# A minibinder against a Nocardioides HPt domain

## The starting interface

The target was an HPt domain-containing protein from Nocardioides, and the starting design was a helical minibinder of 73 residues. Every structure and binding outcome described here was predicted by computation, not measured.

Target sequence: MSTEDLCGGVAVLDESVLGELALDLCPASALTFARTYRRMLPGRVTRVTSVLAPPAAAATEAADVDVLDAVLSLGTSAAAVGACCLAEVAQGLARDVRRGDREAARCRLARLRAVTGCTERALDGYLARS

Starting binder: SKEERVKEIFKFIFKEIREQGSPDVFAKARELLREFGKNKDESVRELVEELKKEFERLEEENRKRREEEEKKQ

Modelled complex:
């Protein structure tokens, strides 16, 4: 499965987002944020997958609010670091959860995992060249 | 604006601290506060002072939680 198949024309990592942060604040701050995000990312994806793992029949209103919070947080943080493809996947998950279609959301989890891997590799590459 | 970018960054980082509170995330947050505290823009430095107060509250809450867990062991 190629990156183009997973993300289409959407960037895995738009490095200009971190570049603008480096120019607006300082290069060290952009690197520290990117490292922090890279550290946080696996745990955030795990939280999304674990809250979506229960079957829809076991879902409650409290669980649905927790799922939406986890997915929205994943999407907004991905956008803030320039992880555009991951942000789009999270937006699709959020749409499914909002309409109460947790089965559709669960079907996106394989794609979420694949795009997360691409995102991790792109962040690692950015950090290595910096 | 620079101030808004800093607020967005710390909104995400403080959320991670509240949910997990790992020593590594605390260390990264501290490093960012130090780096942003050196910014030439006074409004950014003033924001960093406010963020440091919130960070210190989160550190104290985490310390108390760890102490309570140790007493149960």
């Amino acid at each position: 499965m190629s990156t183009e198949d997973l993300c289409g024309g959407v960037a895995v990592l738009d490095e200009s987002v971190l570049g603008e942060l480096a120019l607006d604040l300082c290069p060290a701050s952009a690197l520290t944020f990117a490292r922090t995000y890279r550290r946080m990312l696996p745990g955030r994806v795990t939280r999304v997958t674990s809250v979506l793992a229960p079957p829809a029949a076991a879902a409650t209103e409290a669980a649905d609010v927790d799922v939406l919070d986890a997915v929205l947080s994943l999407g907004t943080s991905a956008a803030a670091v320039g992880a555009c493809c991951l942000a789009e996947v999270a937006q699709g998950l959020a749409r499914d959860v909002r309409r109460g279609d947790r089965e559709a959301a669960r079907c996106r989890l394989a794609r979420l995992r694949a795009v997360t891997g691409c995102t991790e590799r792109a962040l690692d590459g950015y950090l290595a060249r910096s | 604006s620079k101030e808004e970018r800093v607020k967005e960054i710390f909104k995400f980082i403080f959320k991670e601290i509240r949910e997990q509170g790992s020593p590594d995330v605390f260390a990264k947050a501290r490093e960012l506060l130090r780096e942003f505290g050196k910014n030439k823009d006074e409004s950014v430095r003033e924001l960093v002072e406010e963020l440091k107060k919130e960070f210190e509250r989160l550190e104290e809450e985490n310390r108390k939680r760890r102490e309570e867990e140790e007493k149960k062991q």

The binder laid its first two helices against a largely helical surface. On helix 1, Lys2, Arg5, Val6 and Ile9 covered a mostly hydrophobic patch around target Leu21, Leu25 and Phe33. Further along, binder Lys15, Glu16 and Glu19 formed salt bridges with target Asp69, Arg44 and Arg47, respectively. Helix 2 ran from target Arg39, past Thr36 and Thr32, to Ser29 and Leu25.

Mutations always refer to the binder. Each mutant was compared with the parent sequence, meaning the best design up to that point.

## The charged and polar rim

The first mutant was K2Q/E16Q/E35D. Binder Lys2 had rested on target Asp24 and Leu25, and Glu16 had touched target Met40 while pairing with Arg44. Binder Glu35 had contacted target Ala28 and hydrogen-bonded to Thr32 and the Ser29 backbone. The mutant ranked worse and could not be placed reliably on the target. A shorter Asp may not reach the partners of Glu35, but the effect could not be separated from the two lost charges.

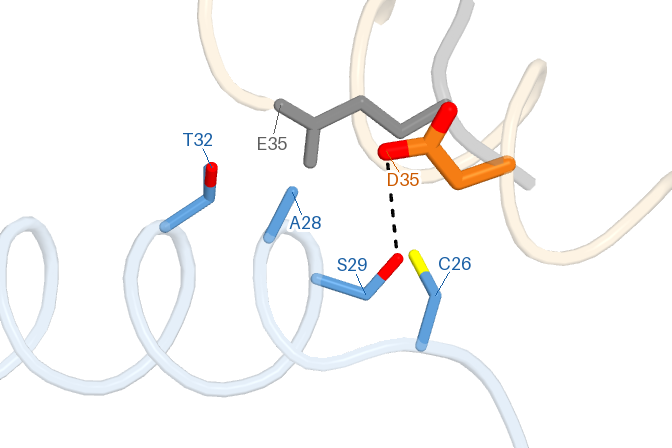
E35D beside target Cys26, Ala28, Ser29 and Thr32, with the old side chain in gray, the new one in orange and target residues in blue, as in all the close-ups. Here and below, any dashes link polar atoms that lie close in one sampled model; the text follows the consensus of the predictions, so the two can differ.

R5K replaced an arginine that lay against target Leu21. The mutation was predicted to be neutral and was not kept. Lys5 still touched target Leu21 and added salt bridges to Glu20 and Asp24. Exposed salt bridges compete with water, which may be why they brought no gain.

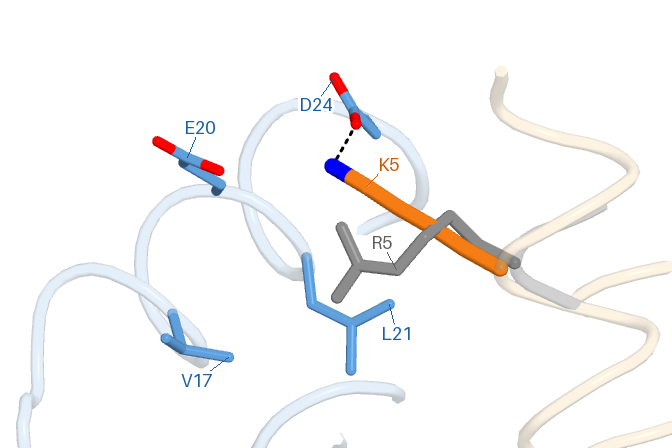
R5K with target Val17, Glu20, Leu21 and Asp24.

K15M/E31T/E35Y altered binder Lys15, which paired with target Asp69 and touched Ser73, and Glu31, which leaned on target Thr32. It also replaced Glu35, the hydrogen-bonding partner of target Ser29 and Thr32. By the model, this mutant was far less likely to bind. No dependable binding mode emerged, and any of the three mutations could have been responsible.

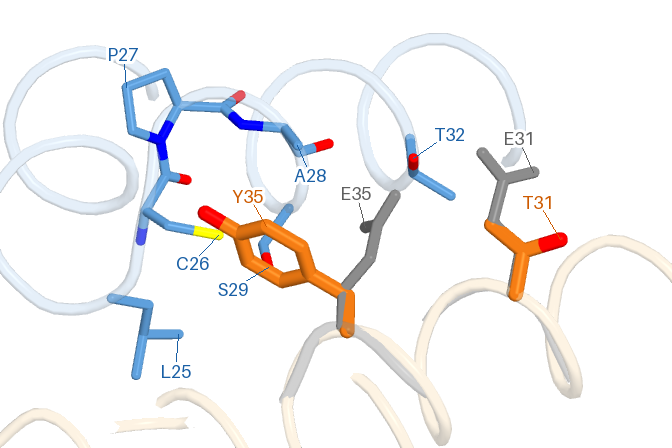
E35Y and E31T laid onto the parent's pose, near target Leu25 to Ser29 and Thr32.

E35Y was then made alone, removing the same carboxylate from beside target Ala28, Ser29 and Thr32. It ranked far worse, again without a settled position on the target. This mutation was therefore enough to account for the preceding result. A bulky ring probably cannot reproduce the hydrogen bonds that Glu makes at the start of this target helix.

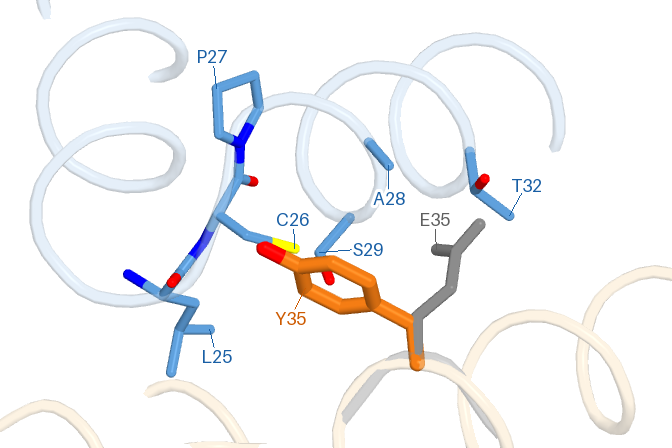
E35Y laid onto the parent's pose, near target Leu25 to Ser29 and Thr32.

In F12D/E19A/K52V, binder Phe12 had touched target Ser77, while Glu19 had paired with target Arg47 and sat close to the like-charged Asp69. Lys52, on binder helix 3, had no lasting contact. The combination was predicted to be deleterious, and its placement was uncertain. Putting a charge into the interface or losing the salt bridge could each have been costly.

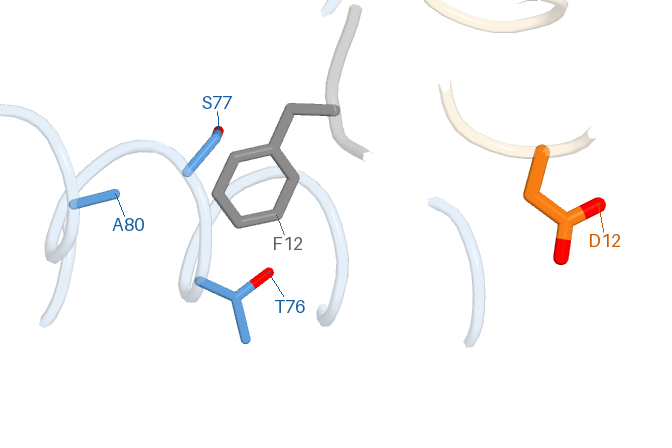
F12D laid onto the parent's pose, with target Thr76, Ser77 and Ala80.

## The target helix from Thr32 to Arg47

E16Y/V25D/L32M changed binder Glu16, which met target Met40 and Arg44, and Leu32, which sat on target Ser29 and Thr32. Binder Val25 had made no consistent contact. The modelled interaction became much stronger, and this mutant became the parent sequence.

Tyr16 lay across target Met40, Gly43 and Arg44, Asp25 grazed Met40, and Met32 spanned target Thr32, Phe33 and Thr36. Binder Ile13 now reached target Met40, the Phe12 backbone hydrogen-bonded to target Arg44, and Gln20 bonded to the target Gly43 backbone. A few peripheral contacts loosened, including that of binder Lys15 with target Ser73. Glycine leaves room on a helix surface that a flat ring can fill, which may have suited Tyr16, but this mutant alone could not divide the credit.

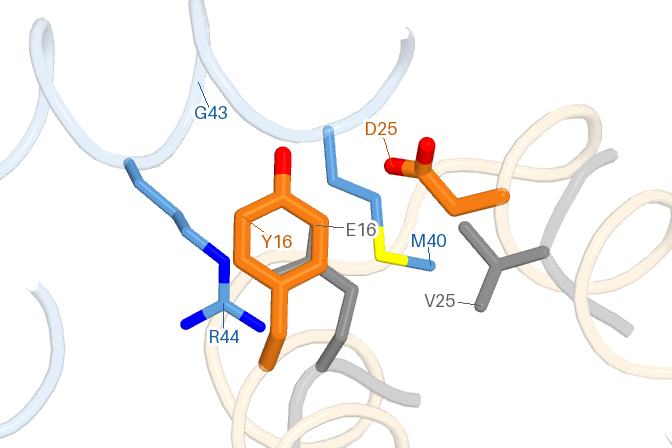
E16Y and V25D with target Met40, Gly43 and Arg44.

E19A, this time alone, removed the binder glutamate lying between target Arg47 and Asp69. It was expected to reduce affinity sharply. Ala19 made no lasting contact, and binder Gln20 lost its hydrogen bond to target Gly43. In this parent, attraction to Arg47 apparently outweighed repulsion from Asp69.

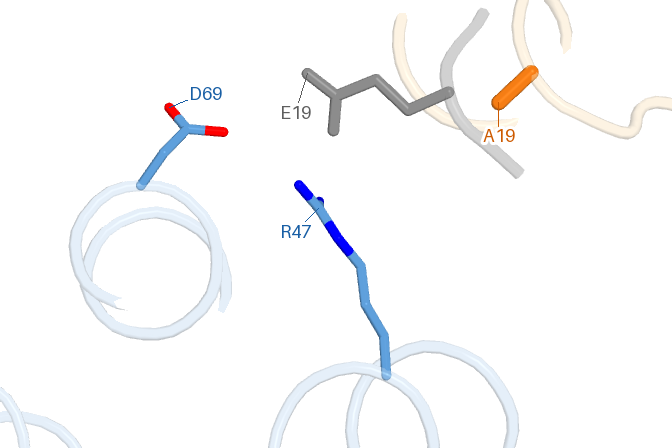
E19A with target Arg47 and Asp69.

M32Y put an aromatic ring where binder Met32 had covered target Thr32, Phe33 and Thr36. The mutant ranked far worse, and the model found no convincing arrangement for the pair. The space probably accommodates an aliphatic side chain more easily than a large, rigid ring with a hydroxyl.

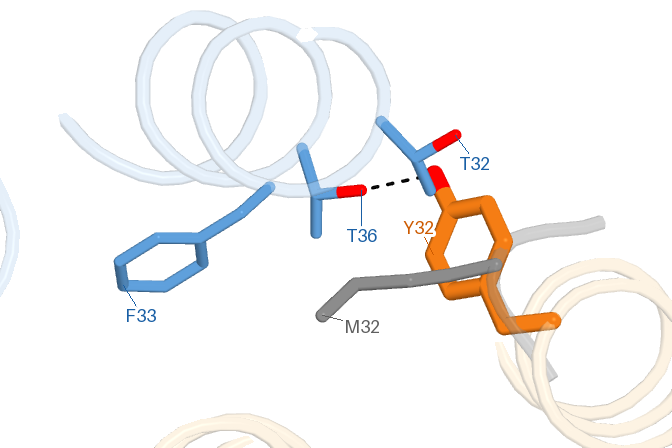
M32Y with target Thr32, Phe33 and Thr36.

## Helix 1 and the patch around target Leu21 and Leu25

R5Y returned to the binder arginine resting on target Leu21. The mutation was predicted to be strongly deleterious. Tyr5 kept that contact and also reached target Ala80, hydrogen-bonding to its backbone, but the binder shifted. Its Phe12 left target Arg44, Thr76 and Ala80 for Phe33, Tyr37 and Met40. The new local contacts seem to have cost helix 1 its seating, whereas the flexible, cationic Lys had been tolerated earlier.

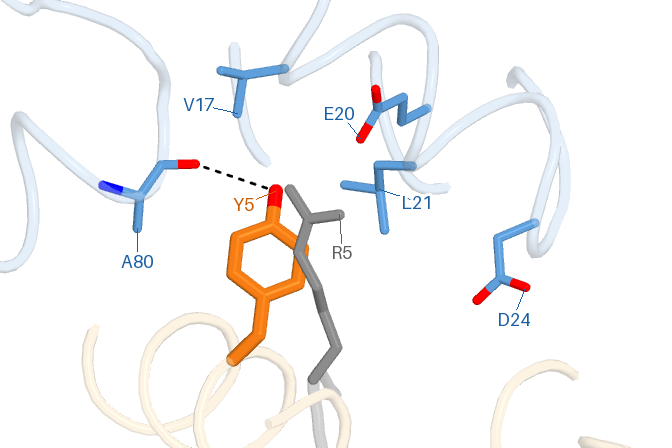
R5Y with target Val17, Glu20, Leu21, Asp24 and Ala80.

I13M replaced the branched binder residue touching target Met40 with a longer, unbranched one. The modelled interaction got much weaker. Met13 contacted target Thr36 instead, and binder Arg5 lost target Leu21. Binder Phe12 again moved from target Arg44 and Thr76 toward Phe33 and Tyr37. The compact shape of Ile may help hold helix 1 in register.

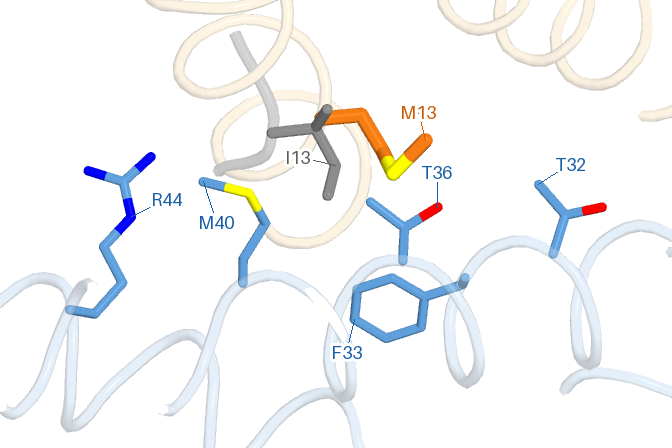
I13M with target Thr32, Phe33, Thr36, Met40 and Arg44.

K15E/Q20R/F36W reversed the charge of binder Lys15, the partner of target Asp69. It also replaced Gln20, which met target Gly43 and Arg47, and Phe36, which lay on target Leu25 and Ser29. The model judged this mutant much less likely to bind. The binder changed position, with Glu15 pairing with target Arg44 and Arg20 only brushing target Arg39. Trp36 stayed on target Leu25 and hydrogen-bonded to Ser29, while binder Phe12 once more lost target Arg44 and Thr76. The altered charges may have redirected helix 1, although the larger ring could also have contributed.

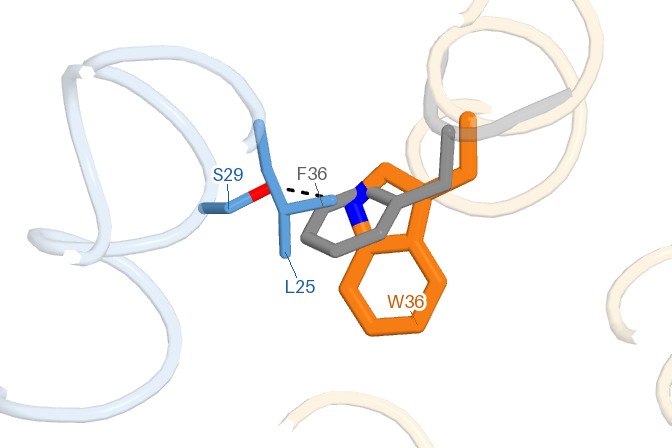
F36W with target Leu25 and Ser29, with the parent binder laid onto the new pose.

K2I/F36K/V44M changed residues surrounding target Leu25. Binder Lys2 and Phe36 both rested on it, Phe36 also touched target Ser29, and binder Val44 just reached it from helix 3. The mutant ranked far below the parent sequence and had no trustworthy placement. Swapping an aromatic ring for a charge beside a leucine was a plausible cause, but it was not tested alone.

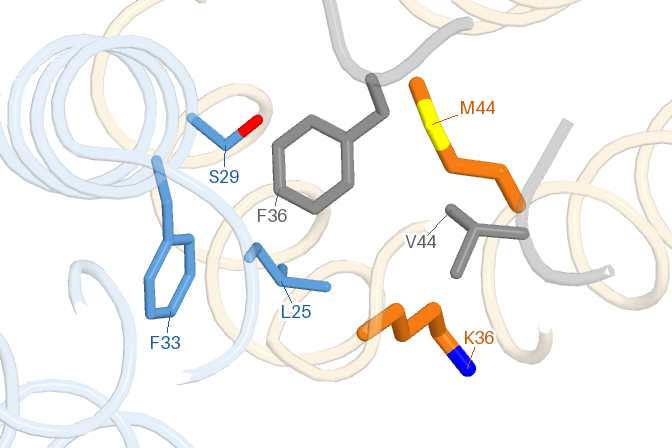
F36K and V44M laid onto the parent's pose, with target Leu25, Ser29 and Phe33.

## Binder position 12 and the approach to helix 3

F12N replaced a ring that lay on target Thr76, Ser77 and Ala80, at a position whose backbone hydrogen-bonded to target Arg44. The mutation was expected to enhance affinity, and it joined the parent sequence. Asn12 hydrogen-bonded to target Arg44 and the Ser73 backbone and remained against Ser77. Binder Val44 settled onto target Leu25, while Gln20 lost its bond to target Gly43.

A small neutral amide probably suits this polar site because it can both donate and accept hydrogen bonds. The similarly sized Asp lacks a side-chain donor, but it had been tried only with other mutations, so the comparison was inconclusive.

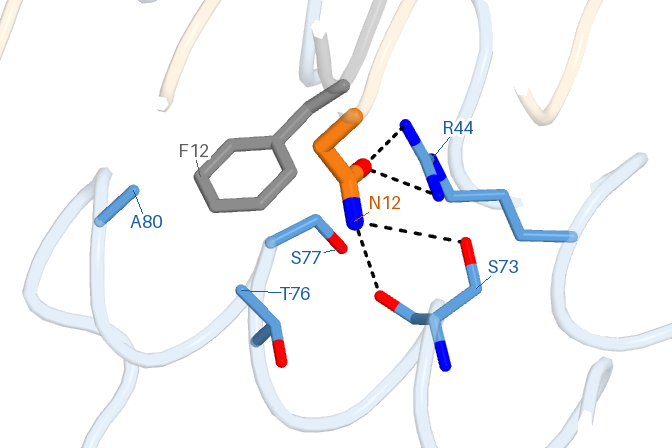
F12N with target Arg44, Ser73, Thr76, Ser77 and Ala80.

F10M/K40E/S43D affected binder helix 1, the loop after helix 2, and helix 3. None of the original residues made a persistent contact with the target. The predicted effect was strongly deleterious, and the binder's position became uncertain. Direct contacts did not explain this, though the binder's own fold may have been disturbed.

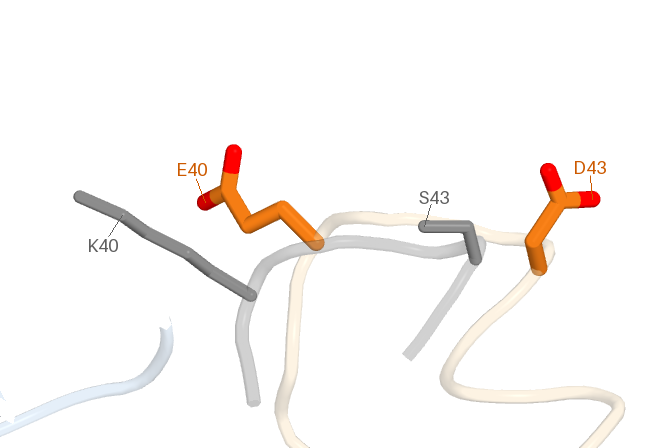
S43D and K40E, with no target residue close enough to be drawn.

## Helix 2 opposite target Met40 and Thr32

D25V restored the starting residue where binder Asp25 now lay against target Met40. The modelled interaction weakened greatly. Val25 only skimmed target Thr36. Binder Asn12 exchanged its hydrogen bond to target Arg44 for one to Thr76, and binder Glu35 lost close contact with target Ser29 and Thr32. Asp25 thus mattered in this parent, although its modest contact did not explain why. Its charge may favor the arginine-rich surface nearby.

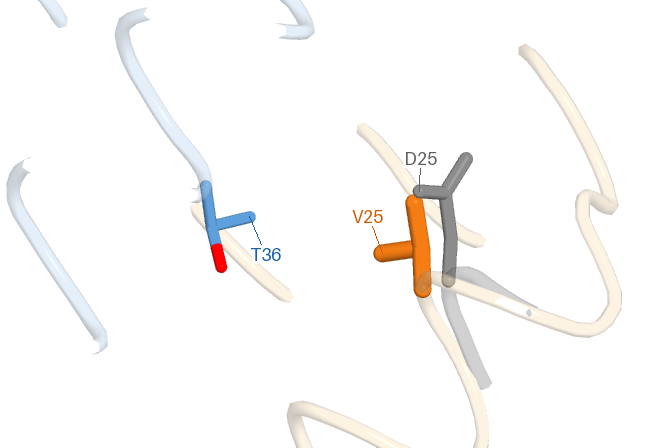
D25V with target Thr36, with the parent binder laid onto the new pose.

M32L was another reversion, at the binder residue covering target Thr32, Phe33 and Thr36. It ranked about the same, and Met was retained. Leu32 still touched target Thr32 and Phe33 but not Thr36, and binder Asp24 lost its salt bridge to target Arg39. Either aliphatic residue seemed adequate, suggesting that the earlier gain owed more to positions 16 and 25.

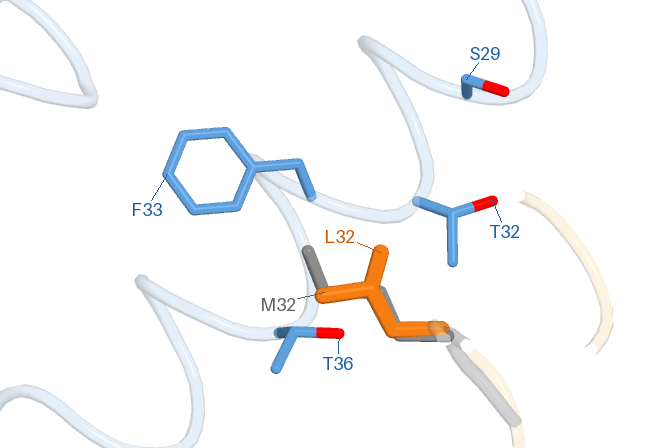
M32L with target Ser29, Thr32, Phe33 and Thr36.

## The whole interface

The best design carried F12N/E16Y/V25D/L32M. It ranked far better than the starting design, and its interface was predicted with confidence.

Final binder: SKEERVKEIFKNIFKYIREQGSPDDFAKAREMLREFGKNKDESVRELVEELKKEFERLEEENRKRREEEEKKQ

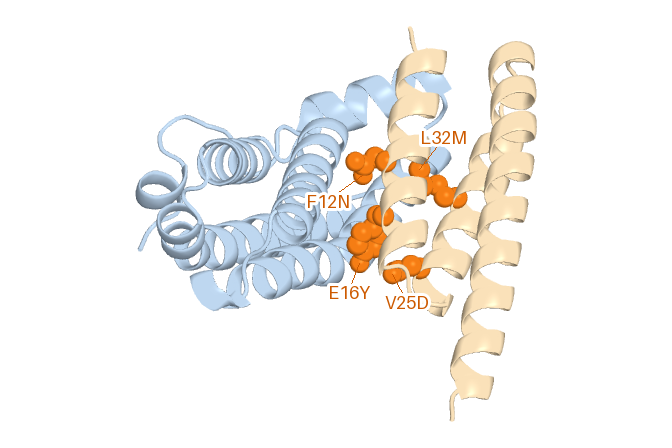
The final complex, with the target in pale blue, the binder in pale orange and the side chains that differ from the start as orange spheres.

The predictions favored a binder that covered the target's hydrophobic residues with closely fitting side chains. Binder Val6, Ile9 and Phe36 lay over target Leu21, Leu25 and Phe33, with Met or Leu at position 32 and a long cationic residue, Arg or Lys, at position 5. Around target Met40, the favored binder residues were Ile13, Asp25 and Tyr16, although Tyr16 was never tested alone.

The polar sites favored hydrogen-bonding partners: binder Asn12 between target Arg44 and Ser73, and binder Glu35 at target Ser29. Binder Glu19 also appeared worth keeping, though its salt bridge to target Arg47 was absent from the final model.

The predictions argued against Tyr at binder positions 5, 32 and 35, Met at 13, Ala at 19 and Val at 25. They also advised caution with positions away from the target, and with new contacts gained at the cost of moving helix 1.